# Mutating a nanobody against an Asgard Sm domain protein

The nanobody covered an exposed β-strand of its target, along with the neighbouring strands and loops, a surface that mixed aromatic and aliphatic side chains with polar ones. The target was an Sm domain-containing protein from the Asgard group. Every structure and binding effect described here came from prediction, not measurement.

Target sequence: MSMSSIPVNSLRKALNKQVIIRLKDNVRYKGKLVSFDQNMNVWLRESTEIIEDEEVASYGDIFVRGNNILFVQVNIEDYPA

Starting nanobody: QVQLQESGGGLVQAGGSLRLSCAASGRTISSYLMGWFRKAPGKEREFVAAITVSSGSTYYADSVKGRFAFSRDNAKNTVYLQMNSLKPEDTAVYYCVAADMSGPVIVFSRPSNYWGQGTQVTVSS

Numbering runs sequentially along each chain, with no antibody scheme applied.

In the starting model, CDR3 paired with the exposed strand, binder Pro104, Ile106 and Phe108 making backbone hydrogen bonds to target Arg65, Phe63 and Asp61, respectively. Binder Phe37, Phe47 and Ala50 gathered around target Trp43. Each round mutated the working design, the best so far, and was judged against it.

## Round 1: V105L and V107F

In CDR3, Val105 had rested on target Tyr29, Ile62 and Val64, and Val107 on target Tyr59 and Ile62. Predicted binding under this pair was severely impaired, and both were dropped. No reliable complex emerged. Both mutations added bulk and removed the β-branching that suits a strand, so either could have upset the pairing.

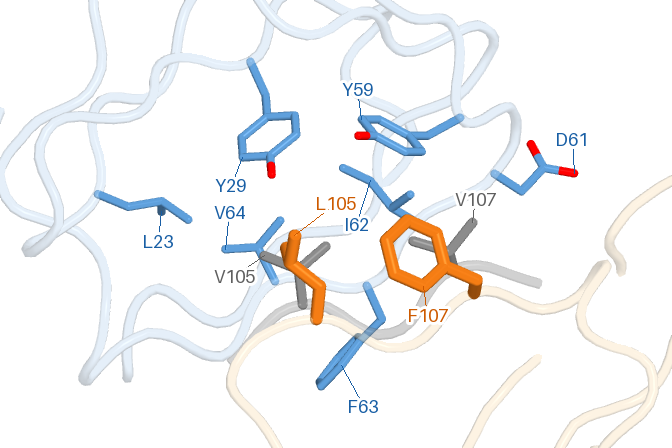
V105L and V107F near target Tyr29, Tyr59, Ile62 and Val64, with old side chains gray, new ones orange and target residues blue. Throughout, dashed lines are the polar contacts of just the one model drawn; the text goes by what most predictions agree on, which may be fewer bonds.

## Round 2: V105G and V107I

The same two valines, which shared target Ile62, now became glycine and isoleucine. The variant was predicted to be a worse binder, and the working design stood. Ile107 kept the valine's contacts, but Gly105 only grazed target Tyr29 and Phe63. The pose shifted, gaining a salt bridge from binder Arg45 to target Asp61 but losing the backbone bond to target Arg65. Removing a hydrophobic anchor at 105 seemed the likelier cause.

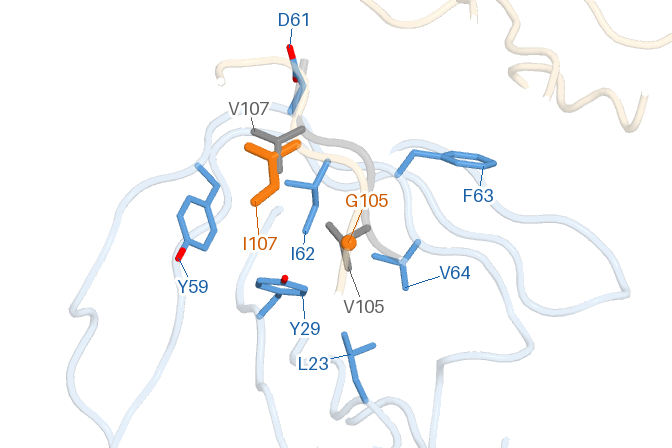
V105G and V107I beside target Tyr29, Tyr59, Ile62 and Val64.

## Round 3: S55D, Y59H and V107I

In CDR2, Ser55 had no lasting contact, while Tyr59 hydrogen-bonded to target Asp37 and Asn41 and leaned on target Phe63. CDR3 Val107 lay against target Tyr59 and Ile62. The binder bearing all three mutations was expected to engage the target more tightly, and became the working design.

Asp55 hydrogen-bonded to target Asn39. His59 bonded to target Ser35 and Asp37, giving up Asn41 but adding packing against Ser35 and Phe36. Ile107 kept the same partners. The compact imidazole, which can donate and accept hydrogen bonds, may have suited this polar patch, though the credit could not be divided.

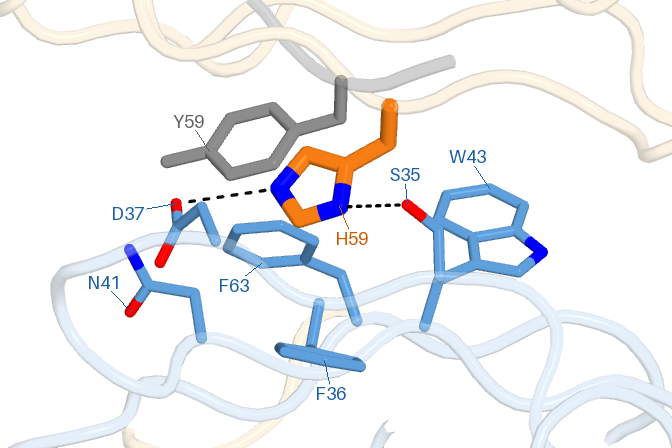
Y59H among target Ser35, Phe36, Asp37, Asn41 and Phe63.

## Round 4: P104A and P111G

CDR3 Pro104 had made the backbone bond to target Arg65 and touched target Asn68; Pro111 had no persistent partner. Modelled binding improved, and both mutations were carried forward. Ala104 preserved the proline's contacts, and Gly111 stayed off the target. Binder Phe108 gained packing on target Ile62 and Phe63, while binder Ile106 lost its contact with Arg65. Releasing two rigid prolines perhaps let the loop settle more closely.

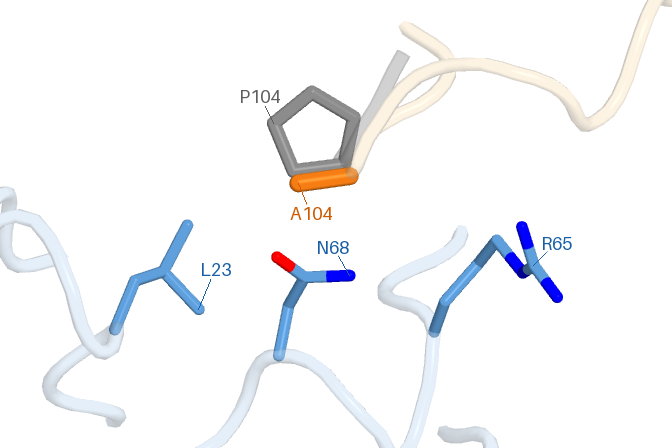
P104A beside target Leu23, Arg65 and Asn68.

## Round 5: S102V and F108Y

CDR3 Ser102 had only brushed target Arg65, whereas Phe108 nestled among target Trp43, Asp61, Ile62 and Phe63. The variant was a far worse binder by prediction and was discarded. It gave no trustworthy pose to inspect. A hydroxyl may have been costly in that largely hydrophobic site, but Val102 could also have distorted the loop.

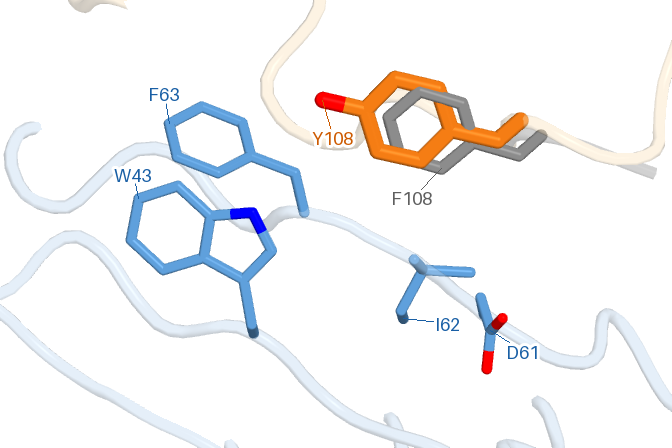
F108Y among target Trp43, Asp61, Ile62 and Phe63.

## Round 6: D55N and F108R

CDR2 Asp55 had bonded to target Asn39, and Phe108 had filled the site beside target Trp43. This binder was expected to engage the target much less tightly, so neither mutation stayed. Its placement was uncertain. Target Asp61 might have offered arginine a salt bridge, but trading an aromatic ring for a charge probably sacrificed too much packing. The effect of neutralising position 55 could not be separated.

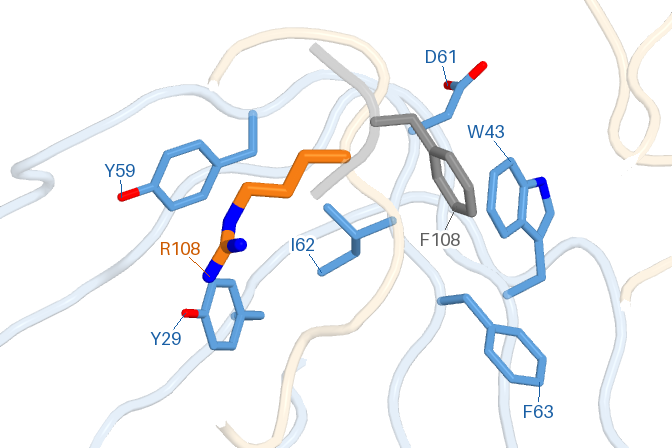
F108R near target Trp43, Asp61, Ile62 and Phe63.

## Round 7: L33F and A104G

CDR1 Leu33 had pressed on target Phe63, and CDR3 Ala104 had met target Arg65 and Asn68. Computed binding was badly impaired, and the pair was set aside. With no dependable model, I could only suspect that phenylalanine crowded target Phe63 or that glycine, following Gly103, left the loop too flexible.

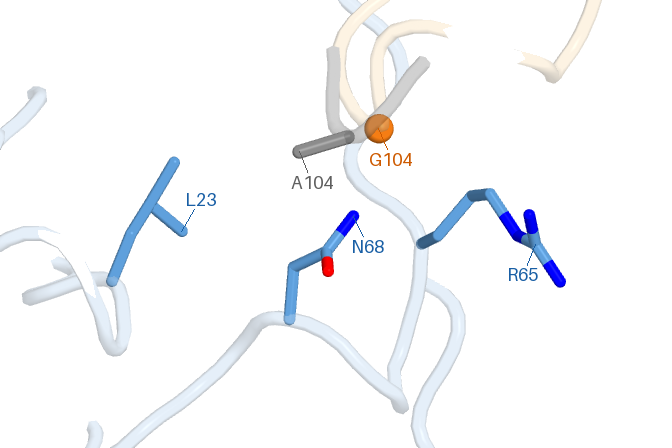
A104G near target Leu23, Arg65 and Asn68.

## Round 8: H59Y and G103L

CDR2 His59 had hydrogen-bonded to target Ser35 and Asp37, while CDR3 Gly103 skimmed target Arg65. The variant was predicted to be a much poorer binder and was not kept. The restored tyrosine retained the packing and the Asp37 bond but lost the bond to Ser35. Leu103 gained nothing, and binder Ser109 and Arg110 lost their contacts with target Tyr59. Those losses suggested a disturbed CDR3, possibly because its turn needed glycine.

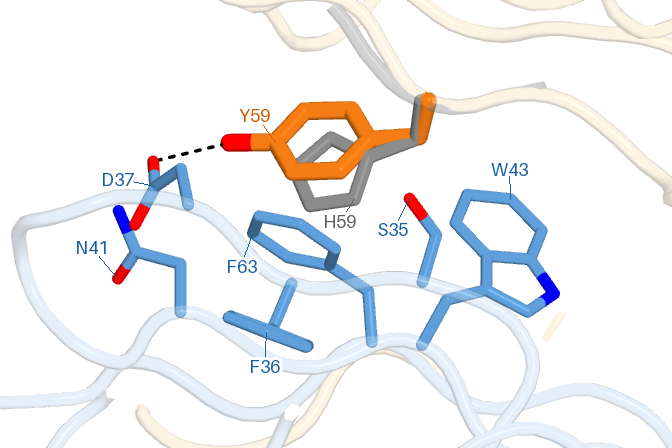
H59Y beside target Ser35, Phe36, Asp37 and Phe63.

## Round 9: G103S and F108Y

Gly103 had lain at the fringe of target Arg65, and Phe108 against target Trp43 and the paired strand. The modelled binder held the target far less tightly, leaving the working design unchanged. Ser103 added no contact. Tyr108 kept its backbone bond to target Asp61 but lost Trp43, as did binder Phe37, although binder Leu33 gained it. As in round 5, the hydroxyl was a plausible culprit, but it again had a companion mutation.

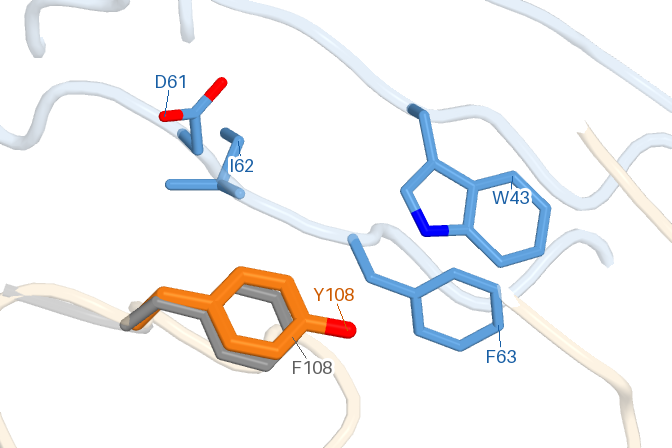
F108Y with target Trp43, Asp61, Ile62 and Phe63.

## Round 10: V53S and S54D

Neither Val53 nor Ser54, both in CDR2, had held a stable contact with the target. Predicted binding improved, and this variant became the working design. Asp54 hydrogen-bonded to target Asn39 and Asn41, and binder Asp55 added a bond to target Gln38. Carboxylates are good acceptors for amide side chains, which probably explained the gain. Ser53 still had no partner, so any contribution was likely indirect.

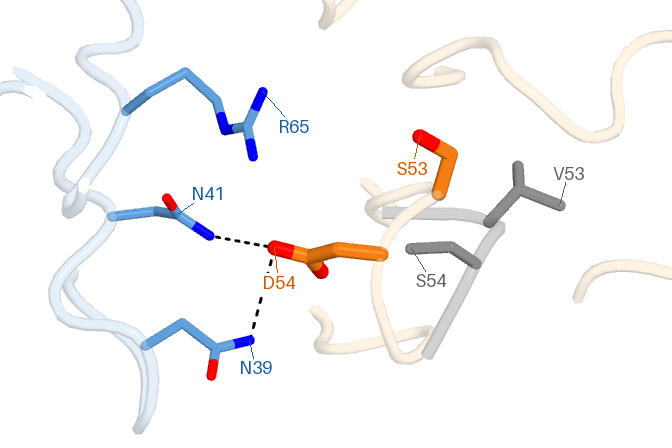
S54D and V53S near target Asn39, Asn41 and Arg65.

## Round 11: L33H, D54S and S102L

Binder Leu33 had rested on target Phe63, Asp54 had bridged target Asn39 and Asn41, and Ser102 had grazed target Arg65. The variant was computed to be a far worse binder and was rejected. No convincing pose remained. Removing the carboxylate and putting a polar ring against target Phe63 could both have hurt, and the role of Leu102 was unresolved.

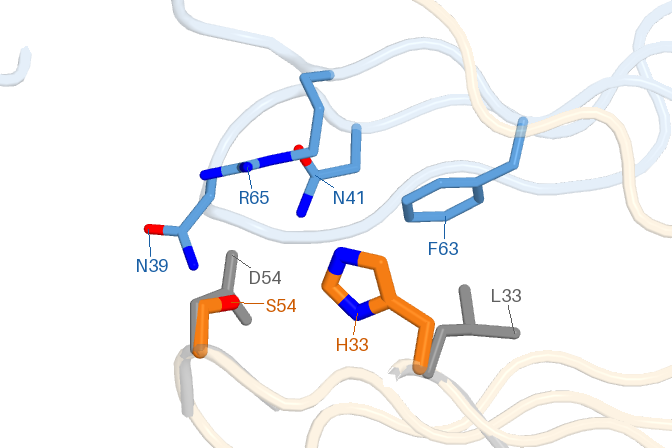
D54S and L33H near target Asn39, Asn41 and Phe63, with the variant superposed on the earlier design's pose.

## Round 12: T52W and S109V

CDR2 Thr52 had touched target Phe63, and CDR3 Ser109 had hydrogen-bonded to the backbone of target Tyr59. This binder was expected to grip much less tightly, and both mutations were dropped. The complex could not be modelled with confidence. Tryptophan may have been too large for the space, and valine had no hydroxyl to offer the target backbone.

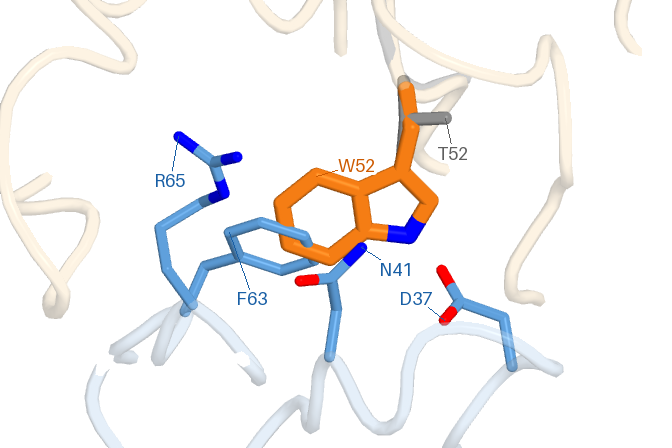
T52W near target Asp37, Asn41 and Phe63, with the variant overlaid on the earlier design's pose.

## Round 13: L33Y, D55F and I107M

Binder Leu33 had contacted target Phe63, Asp55 had bonded to target Gln38 and Asn39, and Ile107 had sat on target Tyr59 and Ile62. Predicted binding was greatly impaired, and none of the three was retained. The pose was unreliable, but each was suspect on chemical grounds: tyrosine added bulk, phenylalanine could not replace the hydrogen bonds, and methionine lacked β-branching.

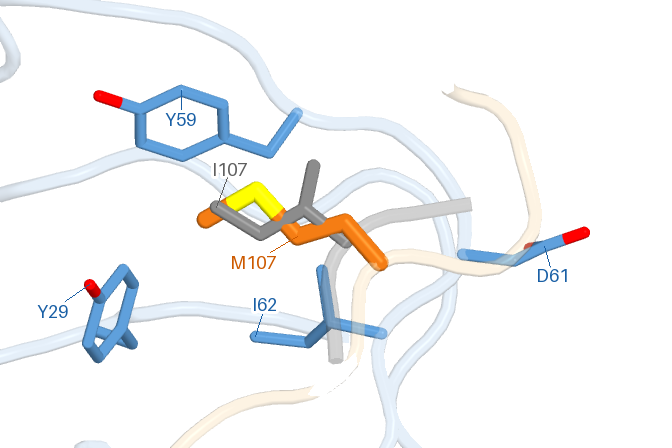
I107M near target Tyr29, Tyr59, Asp61 and Ile62.

## Round 14: S102F and V105F

In CDR3, Ser102 had made only glancing contact with target Arg65, while Val105 fitted among target Tyr29, Ile62 and Val64. The variant was a much worse predicted binder and went no further. No credible arrangement was found. Together with rounds 1 and 2, this hinted at a valine-sized site at 105, although Phe102 may have shared the blame.

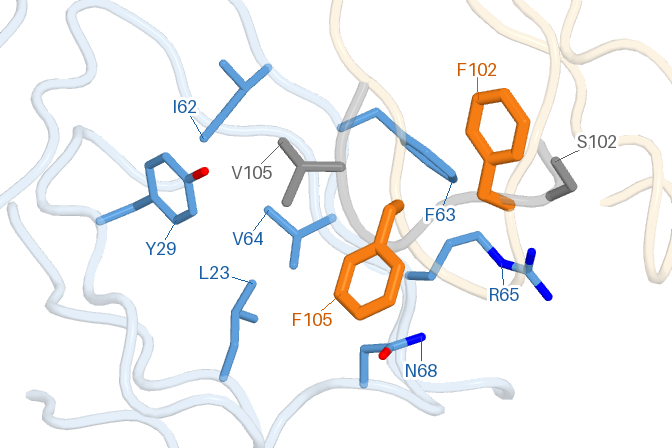
V105F and S102F near target Tyr29, Ile62, Val64 and Arg65, with the variant placed on the earlier design's pose.

## Round 15: G103E and I106P

Gly103 had just reached target Arg65, and Ile106 had both paired with and leaned on target Phe63. The binder was predicted to engage far less tightly, so the working design stood. There was no secure pose, and thus no evidence of a salt bridge from Glu103 to Arg65. Proline lacks a backbone NH and probably broke the strand pairing, while losing the glycine may have compounded the damage.

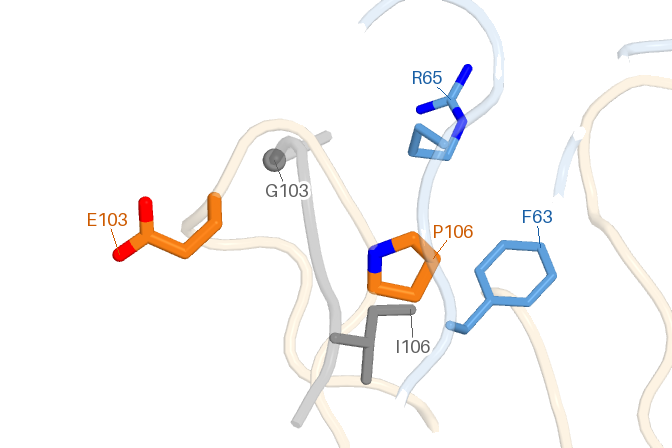
I106P and G103E beside target Phe63 and Arg65, with the variant superposed on the earlier design's pose.

## Round 16: H59Y and I106V

Binder His59 had bonded to target Ser35 and Asp37, and both it and Ile106 had touched target Phe63. Modelled binding was sharply impaired, and the pair was discarded. The binder could not be placed reliably. Tyrosine at 59 had been compatible with the starting pose, and valine removed just one carbon, so the size of this loss had no clear explanation.

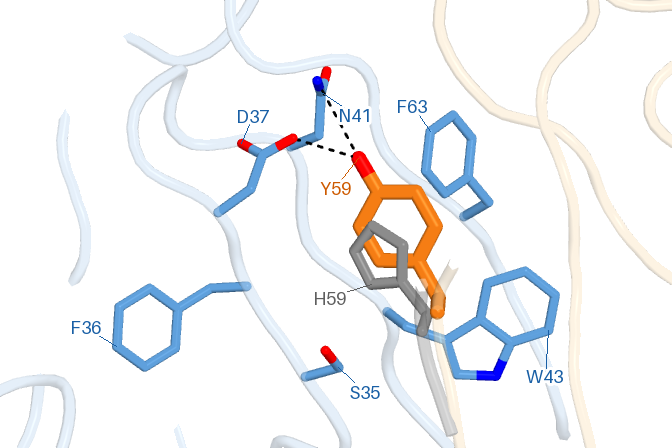
H59Y near target Ser35, Phe36, Asp37 and Phe63.

## Round 17: V105P, I107V and R110Y

In CDR3, Val105 had occupied the patch of target Tyr29, Ile62 and Val64, Ile107 had lain on target Tyr59 and Ile62, and Arg110 had also leaned on that tyrosine. The variant was predicted to be a far poorer binder and was not adopted. It yielded no dependable complex. Valine at 107 had served in the starting design, so a proline within the paired strand seemed the likelier problem, with Tyr110 not excluded.

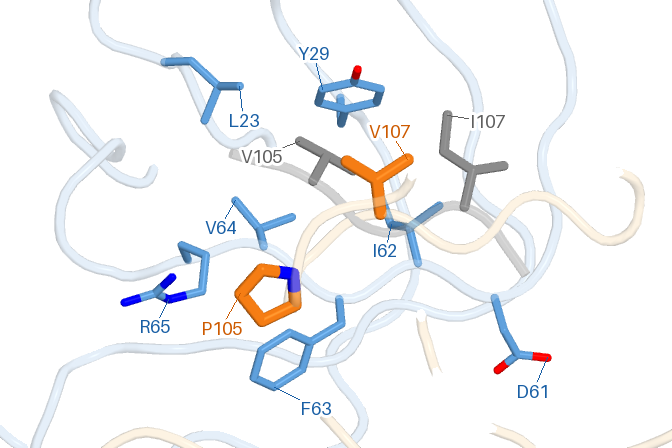
I107V and V105P near target Tyr29, Ile62 and Val64, with the variant overlaid on the earlier design's pose.

## The resulting design

The best design came from round 10 and carried V53S, S54D, S55D, Y59H, P104A, V107I and P111G. It was predicted to bind far better than the starting nanobody, with a confidently modelled interface.

Final nanobody: QVQLQESGGGLVQAGGSLRLSCAASGRTISSYLMGWFRKAPGKEREFVAAITSDDGSTHYADSVKGRFAFSRDNAKNTVYLQMNSLKPEDTAVYYCVAADMSGAVIIFSRGSNYWGQGTQVTVSS

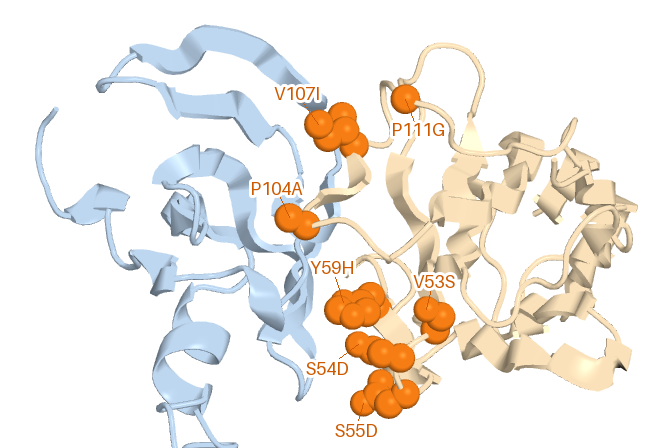
The whole final complex, with the target pale blue, the binder pale orange and side chains differing from the start shown as orange spheres.

## What this target wants

The predictions favored a CDR3 strand whose backbone at 104, 106 and 108 paired with target Arg65, Phe63 and Asp61. Alanine suited 104. The preferred side chains were β-branched and hydrophobic at 105 to 107 (valine, isoleucine, isoleucine), followed by Phe108 against target Trp43. Binder Phe37, Phe47 and Ala50 also covered that tryptophan, while Leu33, Thr52 and Met101 flanked target Phe63. Binder Ser109 and Arg110 held target Tyr59.

On the polar side, the models favored aspartates at binder positions 54 and 55, facing target Gln38, Asn39 and Asn41, and histidine at 59, facing target Ser35 and Asp37.

They disfavored variants with proline at 105 or 106, glycine or larger residues at 105, tyrosine or arginine at 108, rings at 33 or 52, hydrophobic residues at 102, or a replacement for Gly103. Because mutations always came in groups, these preferences remained inferences about individual positions.